Substitutions in a minibinder against Drosophila GD21725

The only cysteine in the target, Drosophila GD21725, lay at the edge of a largely helical site, where nonpolar side chains were flanked by acidic ones. The starting design was a 64-residue minibinder with three helices. All structures and effects reported here came from a structural model and, although plausible, were never checked by experiment.

Target sequence: MVTDAMEQLRHVFQLVIDEAELILPPESKGHILRELKDFVAALDTLDFDDSFELNRLEDALEELESIISIACKREFESEADEVVVQLFIQHGVEDLEQILERNLETTLKTVEQKVEKYMSTWSDSRLARNAELVKQFNDFKNEKDVYEKLDKLTNSDFI

Starting binder sequence: MSDFLKRMLQGLLIFAILGTVLLYLLQKILDGEPDGEQAKEQYRKAKRIYKKFRKRAKEIIAEQ

Modelled complex:
């Protein structure tokens, strides 16, 4: 699930890079294209199995945040940067966002189900000793908004 | 476009952090792996990263 979504994200970004390289003059590629290449290169070094490095992920997210911030504030340094943003729109970044949100909902439900199954093995005395964790989990389980549910998960101690 | 890019910022950053943390945590905790203390350490670091980017994303969106 996570690996497939990251591959889809990488694929869309690589299509934008490849098309921008064809369209833009060699001397006028712009700032966003350079950062996008750096981001994809950073993604290619990530390994979620035994060699995962959270520092590498943090660095890659900093680059993505910079790209999006420039686009959101419309502080483009050049027409090349505007072309790259339009290529993002053209290659289905809107659909990618919907796919990522659906995957988040599915993952949160999967986590909920696995934690509930694990807690169902607890004795009554263990449940009583961990009443705060149980409350946190019930608040998480009852949350209907995906982003608030994610916030509850990351602020909780039951995992 | 601006609203779309704001949602993309939240979704991409949250998905990358959440997916990594949730998958790793699920494997370590529910499978009963012996290095669960390292998994907890990484989970705490991933939560710090998530909170940093979520706070920044909210600030960027509010500045519109």
């Amino acid at each position: 699930m996570v690996t497939d979504a990251m591959e889809q994200l990488r694929h869309v970004f690589q299509l934008v890079i490849d098309e921008a390289e064809l369209i833009l003059p060699p001397e006028s590629k712009g700032h966003i294209l350079r950062e996008l290449k750096d981001f994809v290169a950073a993604l290619d070094t990530l390994d979620f199995d035994d060699s995962f490095e959270l520092n590498r992920l943090e660095d890659a997210l900093e680059e993505l945040e910079s790209i999006i911030s420039i686009a959101c504030k419309r502080e483009f340094e050049s027409e090349a940067d505007e072309v790259v943003v339009q290529l993002f729109i053209q290659h289905g970044v809107e659909d990618l966002e919907q796919i990522l949100e659906r995957n988040l909902e599915t993952t949160l439900k999967t986590v909920e189900q696995k934690v509930e199954k694990y807690m169902s093995t607890w004795s009554d005395s263990r449940l009583a000793r961990n009443a705060e964790l149980v409350k946190q989990f019930n608040d998480f389980k009852n949350e209907k908004d995906v982003y608030e549910k994610l916030d509850k998960l990351t602020n909780s101690d039951f995992i | 476009m601006s609203d779309f890019l704001k949602r993309m910022l939240q979704g991409l950053l949250i998905f990358a952090i959440l997916g990594t943390v949730l998958l790793y945590l699920l494997q370590k905790i529910l499978d009963g792996e012996p290095d669960g203390e390292q998994a907890k350490e990484q989970y705490r670091k991933a939560k710090r990263i998530y909170k940093k980017f979520r706070k920044r994303a909210k600030e960027i969106i509010a500045e519109q």

At the start, the binder's first helix lay against target I68, C72 and V93, and its second presented nonpolar side chains to target L61, L100 and L150. Its third helix paired basic residues with target E58, E62, E65 and D151. A script chose the substitutions, all in the binder, and each round was compared with the running best.

Round 1. R7Y+R54Q left computed binding about the same. Binder R7 had only grazed target E97, and the tyrosine found no lasting partner. On the third helix, glutamine replaced the salt bridge to target D151 with a hydrogen bond, and the binder shifted on the site. A neutral polar partner for D151 appeared to be acceptable here.

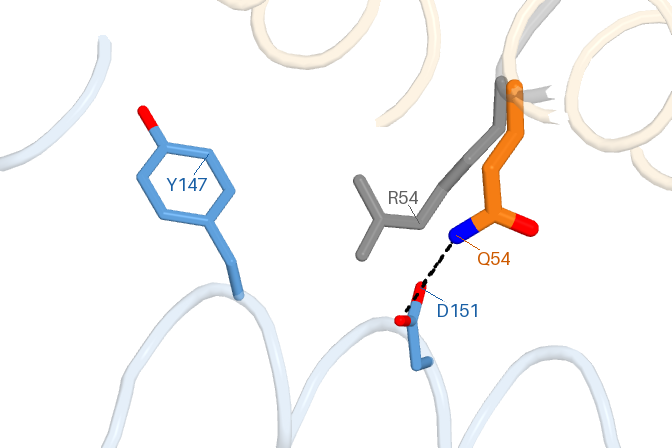
R54Q beside target Y147 and D151, with the old side chain in gray, the new one in orange and target residues in blue. These views use one predicted model apiece and draw its polar contacts as dashes; the discussion ignores those that don't recur across predictions.

Round 2. For M8L+L18V, the predicted effect was neutral. Position 8, in the first helix, moved from target V93 to I68, trading one nonpolar partner for another. The shorter valine at position 18 lost target L150 and only brushed L61, while binder I17 gained contact with target L9, perhaps in compensation.

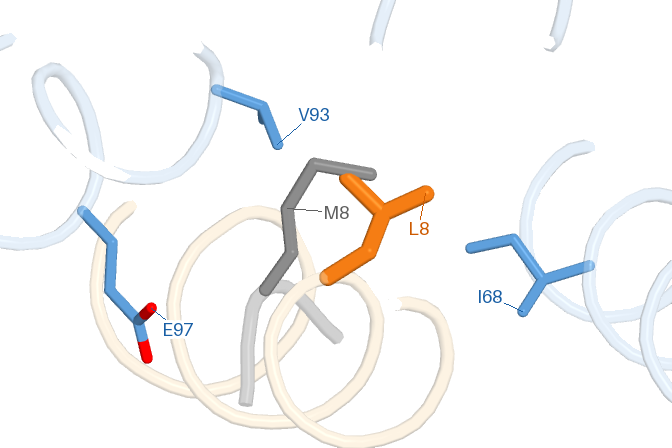
M8L with target I68, V93 and E97.

Round 3. L25A+R54E was predicted to bind more weakly. Neither leucine nor alanine at position 25 held a lasting contact with the target. At position 54, the salt bridge gave way to a carboxylate close to that of target D151, and the binder shifted. Repulsion was the likelier cause, since neutral glutamine had been tolerated, although the substitutions were not tested separately.

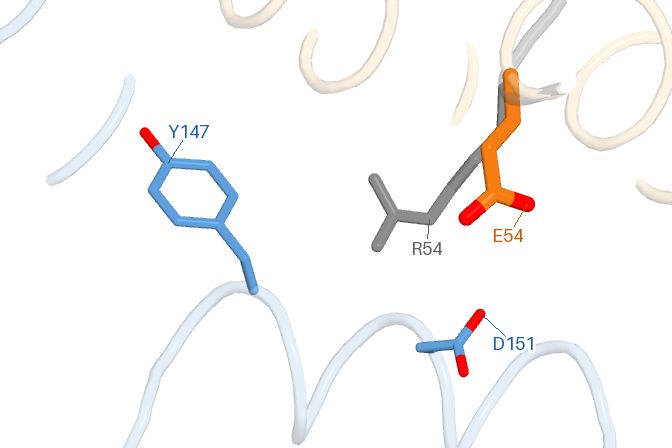
R54E with target Y147 and D151.

Round 4. R7Y+Y24L made no appreciable difference to computed binding. This time binder Y7 rested against target E94 and E97. In the second helix, Y24 had only skimmed target D49, whereas leucine met F48. These added contacts brought no net benefit, and the starting design remained the running best.

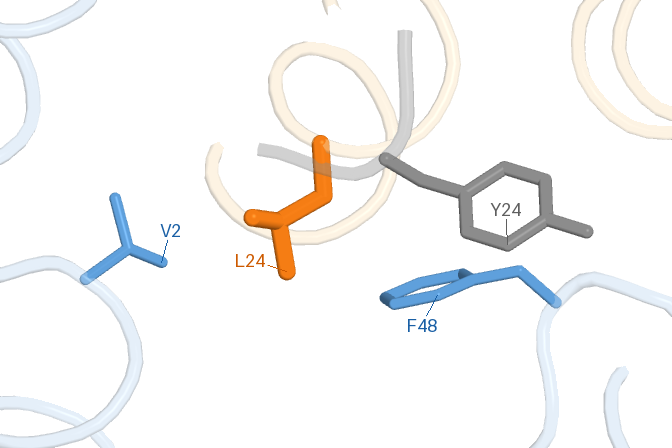
Y24L with target V2 and F48, the old binder superimposed on the new pose.

Round 5. With L12E+Q27I, computed binding went up, and both substitutions were carried forward. Binder Q27 had lacked a regular partner, whereas isoleucine met target V111, a suitable nonpolar match. Position 12 left target L9 and L100 for Y147, with which it also formed a backbone hydrogen bond, although its new charge lay near target E97. Binder R7 gained a salt bridge to target E94. The new contacts presumably outweighed the repulsion, but neither substitution could be credited alone.

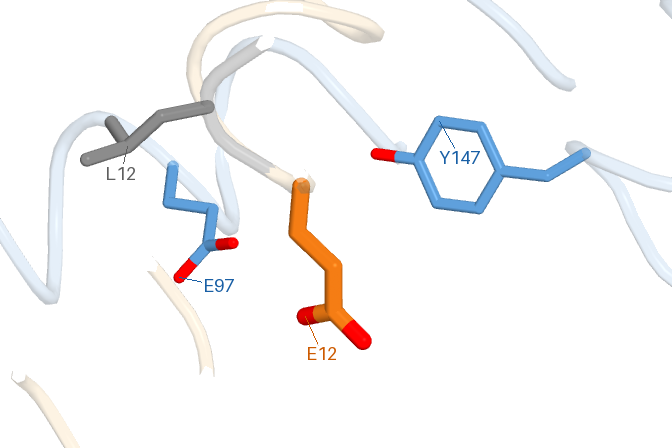
L12E with target E97 and Y147, the old binder superimposed on the new pose.

Round 6. L9E+Q38K was expected to bind about as well as the running best. Glutamate at position 9 stayed against target C72, as leucine had, suggesting that this edge of the site did not demand a nonpolar residue. Lysine at position 38 reached target D49, which glutamine had not, but formed no salt bridge.

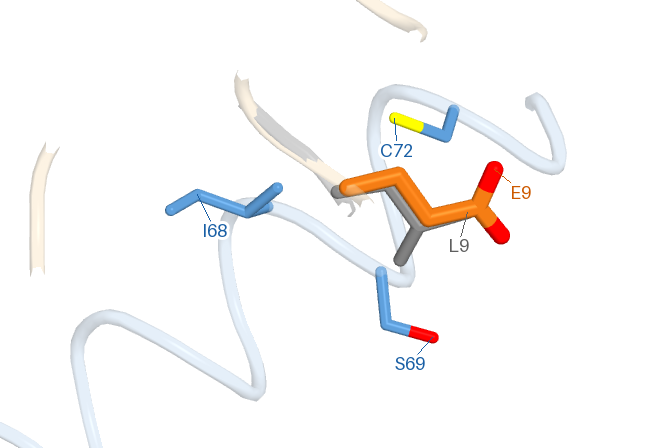
L9E with target I68, S69 and C72.

Round 7. M8L+F15L was predicted to bind more tightly and became the running best. Each leucine kept its predecessor's partner, target I68 for position 8 and Y147 for position 15. Binder M1 gained contact with target C72, E12 with target E97, and R54 with target Y147. The direct contacts did not explain the gain, which may have reflected a subtle reseating. M8L had brought no benefit alongside L18V, but F15L was never tested alone.

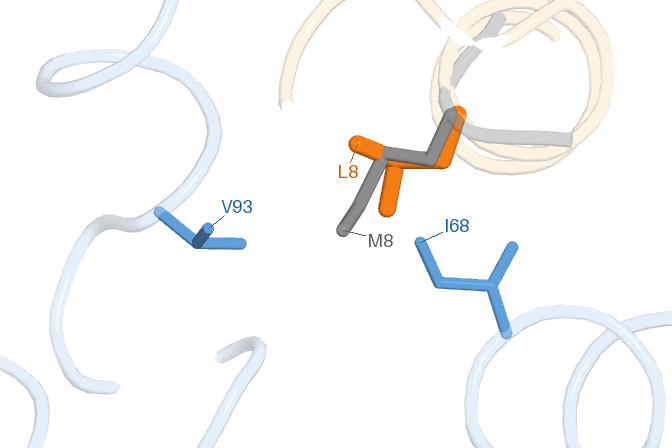
M8L with target I68 and V93.

Round 8. Q42R+R54K had a negative predicted effect. Binder Q42 had touched target F52 and hydrogen-bonded to its backbone; arginine turned instead to D49 and D50. Lysine at position 54 kept the salt bridge to target D151 but lost arginine's contacts with E148 and Y147. Binder E12 also lost its backbone hydrogen bond to target Y147. Weakening around that tyrosine was one possible cause, but glutamine's earlier tolerance at position 54 left Q42R equally suspect.

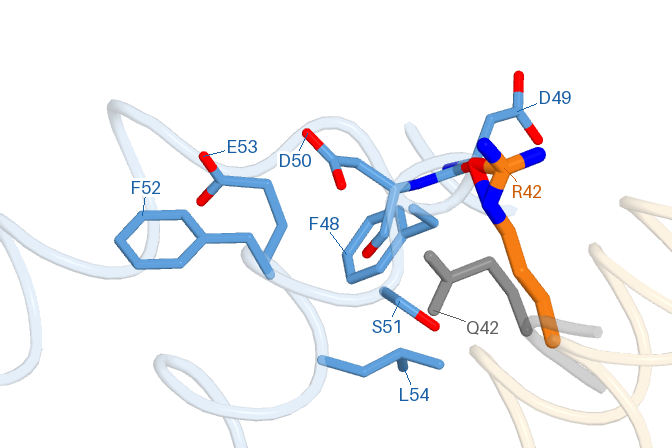
Q42R with the target segment from F48 to L54.

Round 9. After L13V+I49Y, computed binding was essentially unchanged. Binder L13 had loosely bordered a mostly nonpolar patch including target F13, L64, F88 and V93, and valine grazed only V93 and E97. Tyrosine at position 49 retained the contacts with target L54 and E58 and added a hydrogen bond to N55, which may have been too exposed to matter.

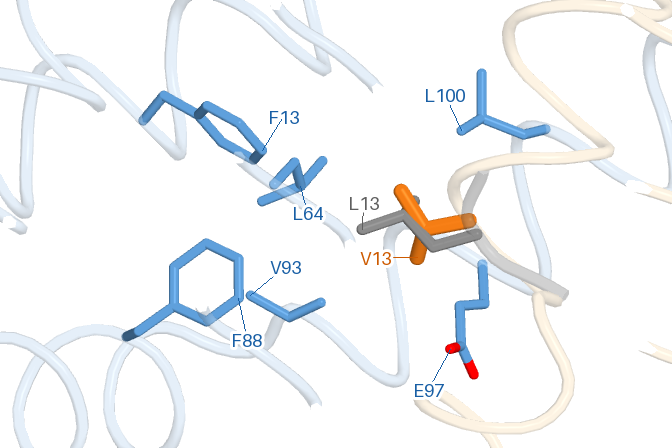
L13V with target F13, L64, F88, V93, E97 and L100.

Round 10. L23Y+L26F was predicted to be neither a stronger nor a weaker binder. In the second helix, position 23 exchanged target L108 and L150 for T110 and V111, while phenylalanine at position 26 added V115 and F158 to leucine's partners. Binder I27 lost target V111 and binder L30 lost V115, so the larger rings seemed mainly to take over their neighbours' contacts.

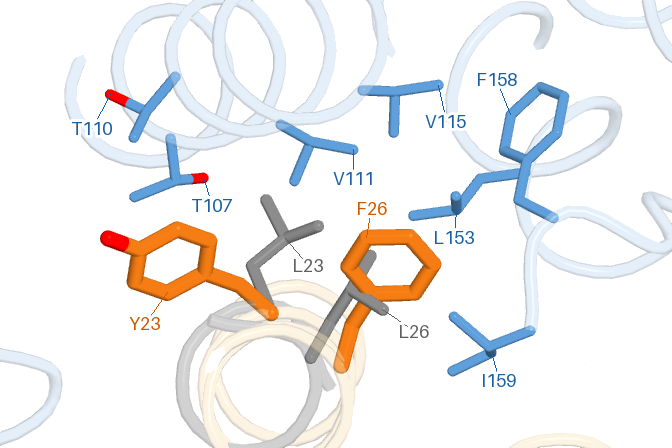
L23Y+L26F with target T107, T110, V111, V115, L153, F158 and I159.

Round 11. The predicted effect of R7Y+I49Y was negligible. Binder Y7 leaned on target E97 in place of arginine's salt bridge to E94, and Y49 again hydrogen-bonded to target N55. The salt bridge was apparently dispensable, unless the new hydrogen bond offset its loss.

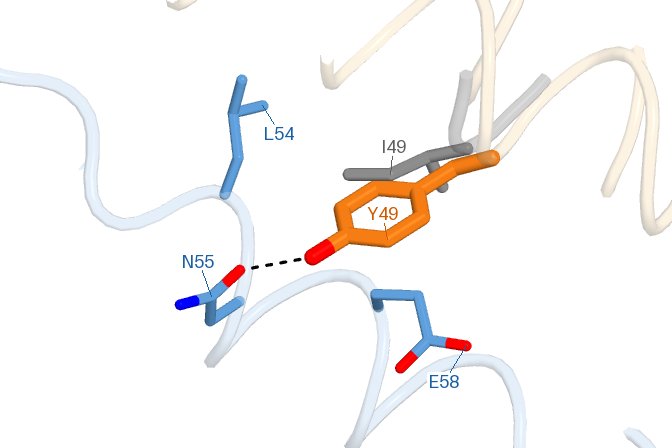
I49Y with target L54, N55 and E58.

Round 12. F4H+L22F sent computed binding sharply down. Binder F4 had covered target I89, V93 and E94, but the more polar histidine kept only E94, and binder M1 and L9 both lost target C72. Phenylalanine at position 22 engaged target L150, L153 and T154, where leucine had made little contact. Loss of a nonpolar anchor for the first helix was a plausible cause, although crowding by F22 could not be excluded.

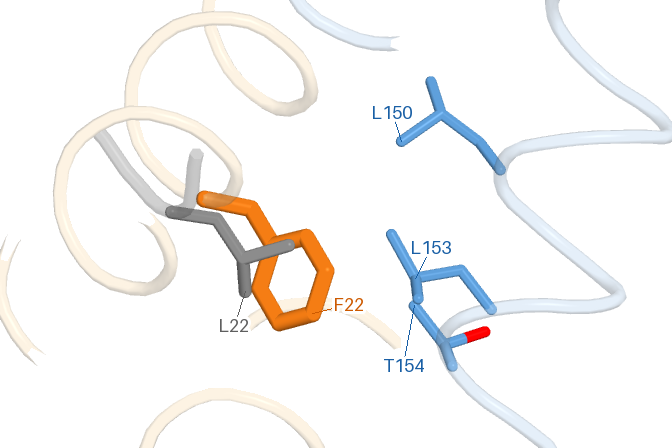
L22F with target L150, L153 and T154.

Round 13. Y50I+R56K was expected to be a much weaker binder. In the third helix, Y50 had spanned target L150 and T154, whereas isoleucine reached only T154. Lysine at position 56 kept the salt bridge to target E65 but not that to E62. Binder I14 also lost target L64 and I68. Reduced nonpolar cover and poorer charge pairing may both have contributed.

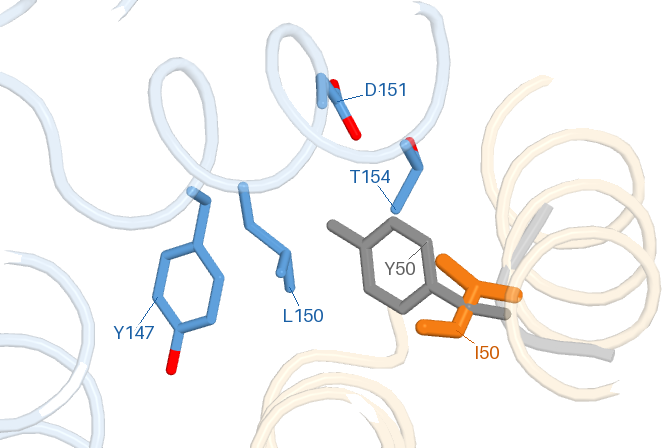
Y50I with target Y147, L150, D151 and T154.

Round 14. L8Y+L13K was predicted to bind far more weakly. Tyrosine at position 8 lost leucine's contact with target I68 and found no replacement. Lysine at position 13 lay against target V93 and L96, bringing a charge into nonpolar surroundings where leucine and valine had been tolerated. Binder F4 and R7 both lost target E94. Either substitution could have unsettled the first helix.

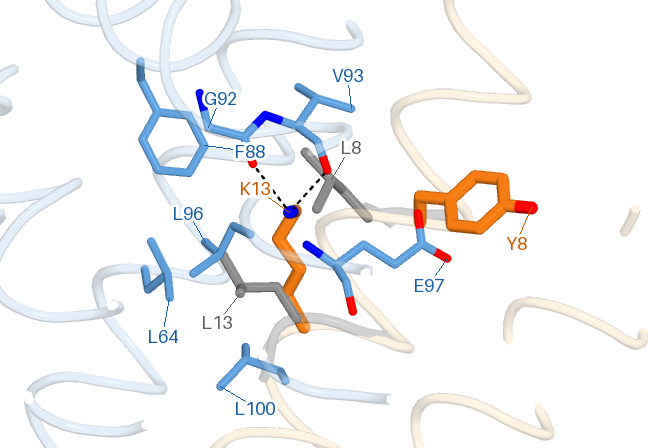
L8Y+L13K with target L64, F88, V93, L96, E97 and L100.

Round 15. Computed binding held steady with L15N+I49M. Asparagine at position 15 remained against target Y147, and methionine at position 49 preserved the contacts with target L54 and E58. Position 15 therefore did not seem to need a nonpolar side chain.

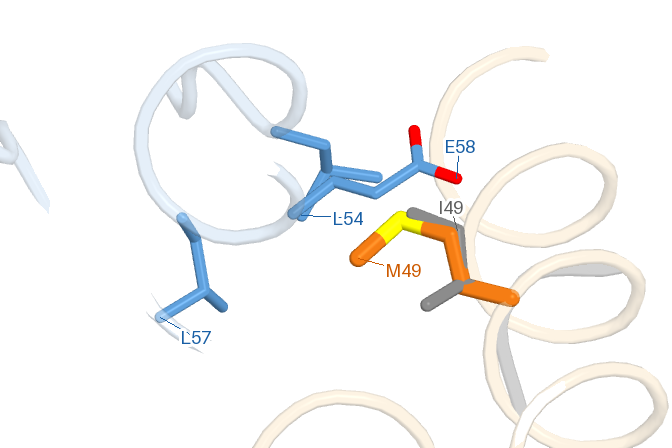
I49M with target L54, L57 and E58.

Round 16. L8I+K47A was predicted to bind much like the running best. Isoleucine at position 8 kept target I68 and added E97, consistent with a preference for medium-sized nonpolar residues there. Alanine at position 47 still touched target T154, suggesting that the lysine's length and charge contributed little.

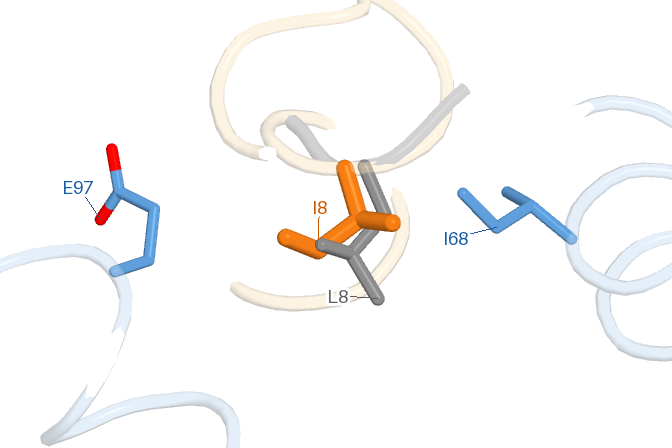
L8I with target I68 and E97.

Round 17. I49M+K52M had no clear predicted effect. Methionine again matched isoleucine's contacts at position 49. At position 52 it stayed against target E58 but gave up lysine's salt bridges to E58 and E62. Those pairings may have been worth little because water competes for exposed charges.

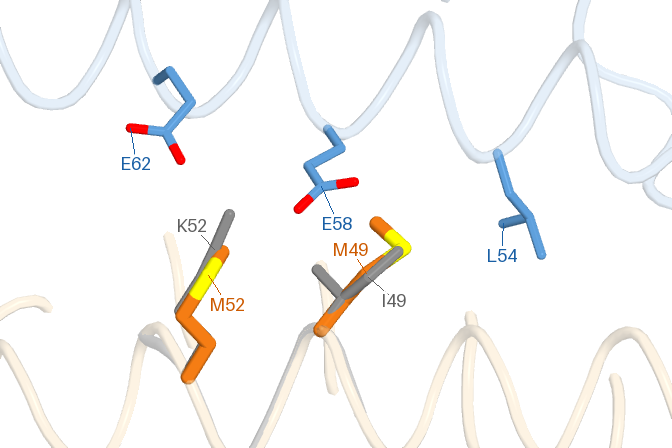
I49M+K52M with target L54, E58 and E62.

Round 18. With D35I+I49T, computed binding stayed level. Binder D35, in a loop, had been in only faint contact with target D49, and isoleucine found no partner. Threonine at position 49 lost target L54 but hydrogen-bonded to E58, apparently an even exchange.

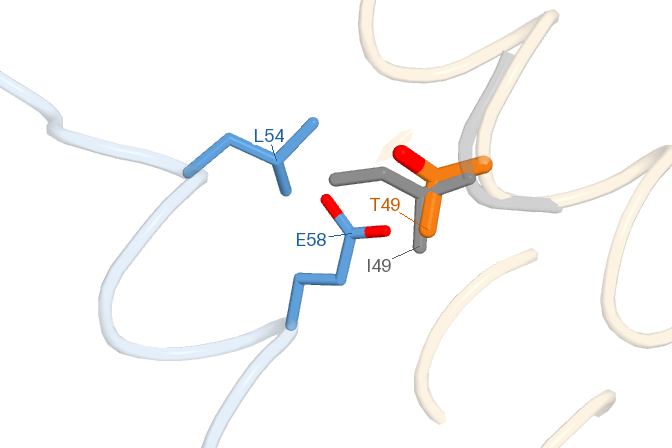
I49T with target L54 and E58.

Round 19. For L18V+Y50A, the predicted effect was negative. Valine at position 18 loosened the contact with target L61. Alanine at position 50 lost target L150 and scarcely reached T154, while binder K51 lost its hydrogen bond to target N155. Because L18V had been tolerated in an earlier background, and Y50I had also accompanied a decline, removal of the tyrosine was the more probable cause.

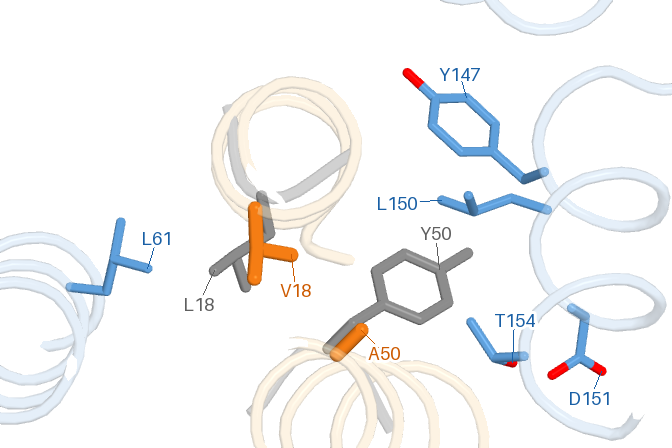
L18V+Y50A with target L61, Y147, L150, D151 and T154.

The best design overall came from round 7 and carried M8L+L12E+F15L+Q27I. It was predicted to bind far more tightly than the starting design, and its interface was modelled with confidence.

Final binder sequence: MSDFLKRLLQGELILAILGTVLLYLLIKILDGEPDGEQAKEQYRKAKRIYKKFRKRAKEIIAEQ

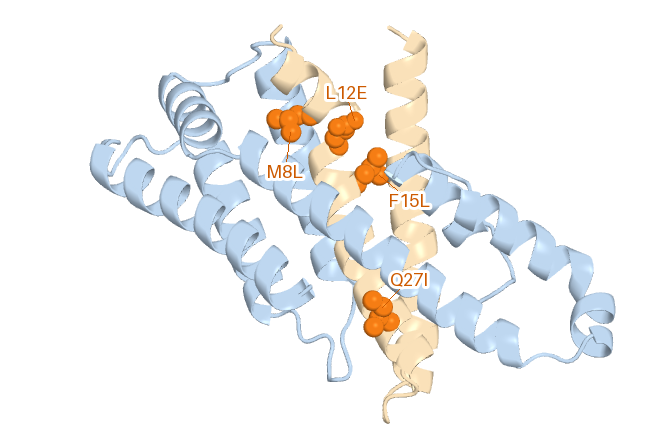
The final complex, with the target in pale blue, the binder in pale orange and side chains differing from the start as orange spheres.

Taken together, the predictions favored nonpolar cover along the site, although paired substitutions left individual contributions uncertain. The preferred binder had phenylalanine at position 4 against target I89 and V93, a medium-sized nonpolar residue at 8 against I68, isoleucine at 27 against V111, and tyrosine at 50 across L150 and T154. Binder I14 and I17, never varied, covered the surface around target L61. Binder E12 and L15 met target Y147, although position 15 also accepted asparagine. Arginine at 54 and 56 suited the target's acidic residues D151, E148, E62 and E65, whereas positions 7, 47, 49 and 52 were permissive.

The predictions argued against an acid at binder position 54, a charge at 13, a bulky ring at 8, and smaller or more polar replacements for F4 and Y50. Lysine in place of arginine at 54 or 56 appeared only in designs predicted to be weaker, as did Q42R and L22F, and extra contacts at the margins generally brought no computed gain.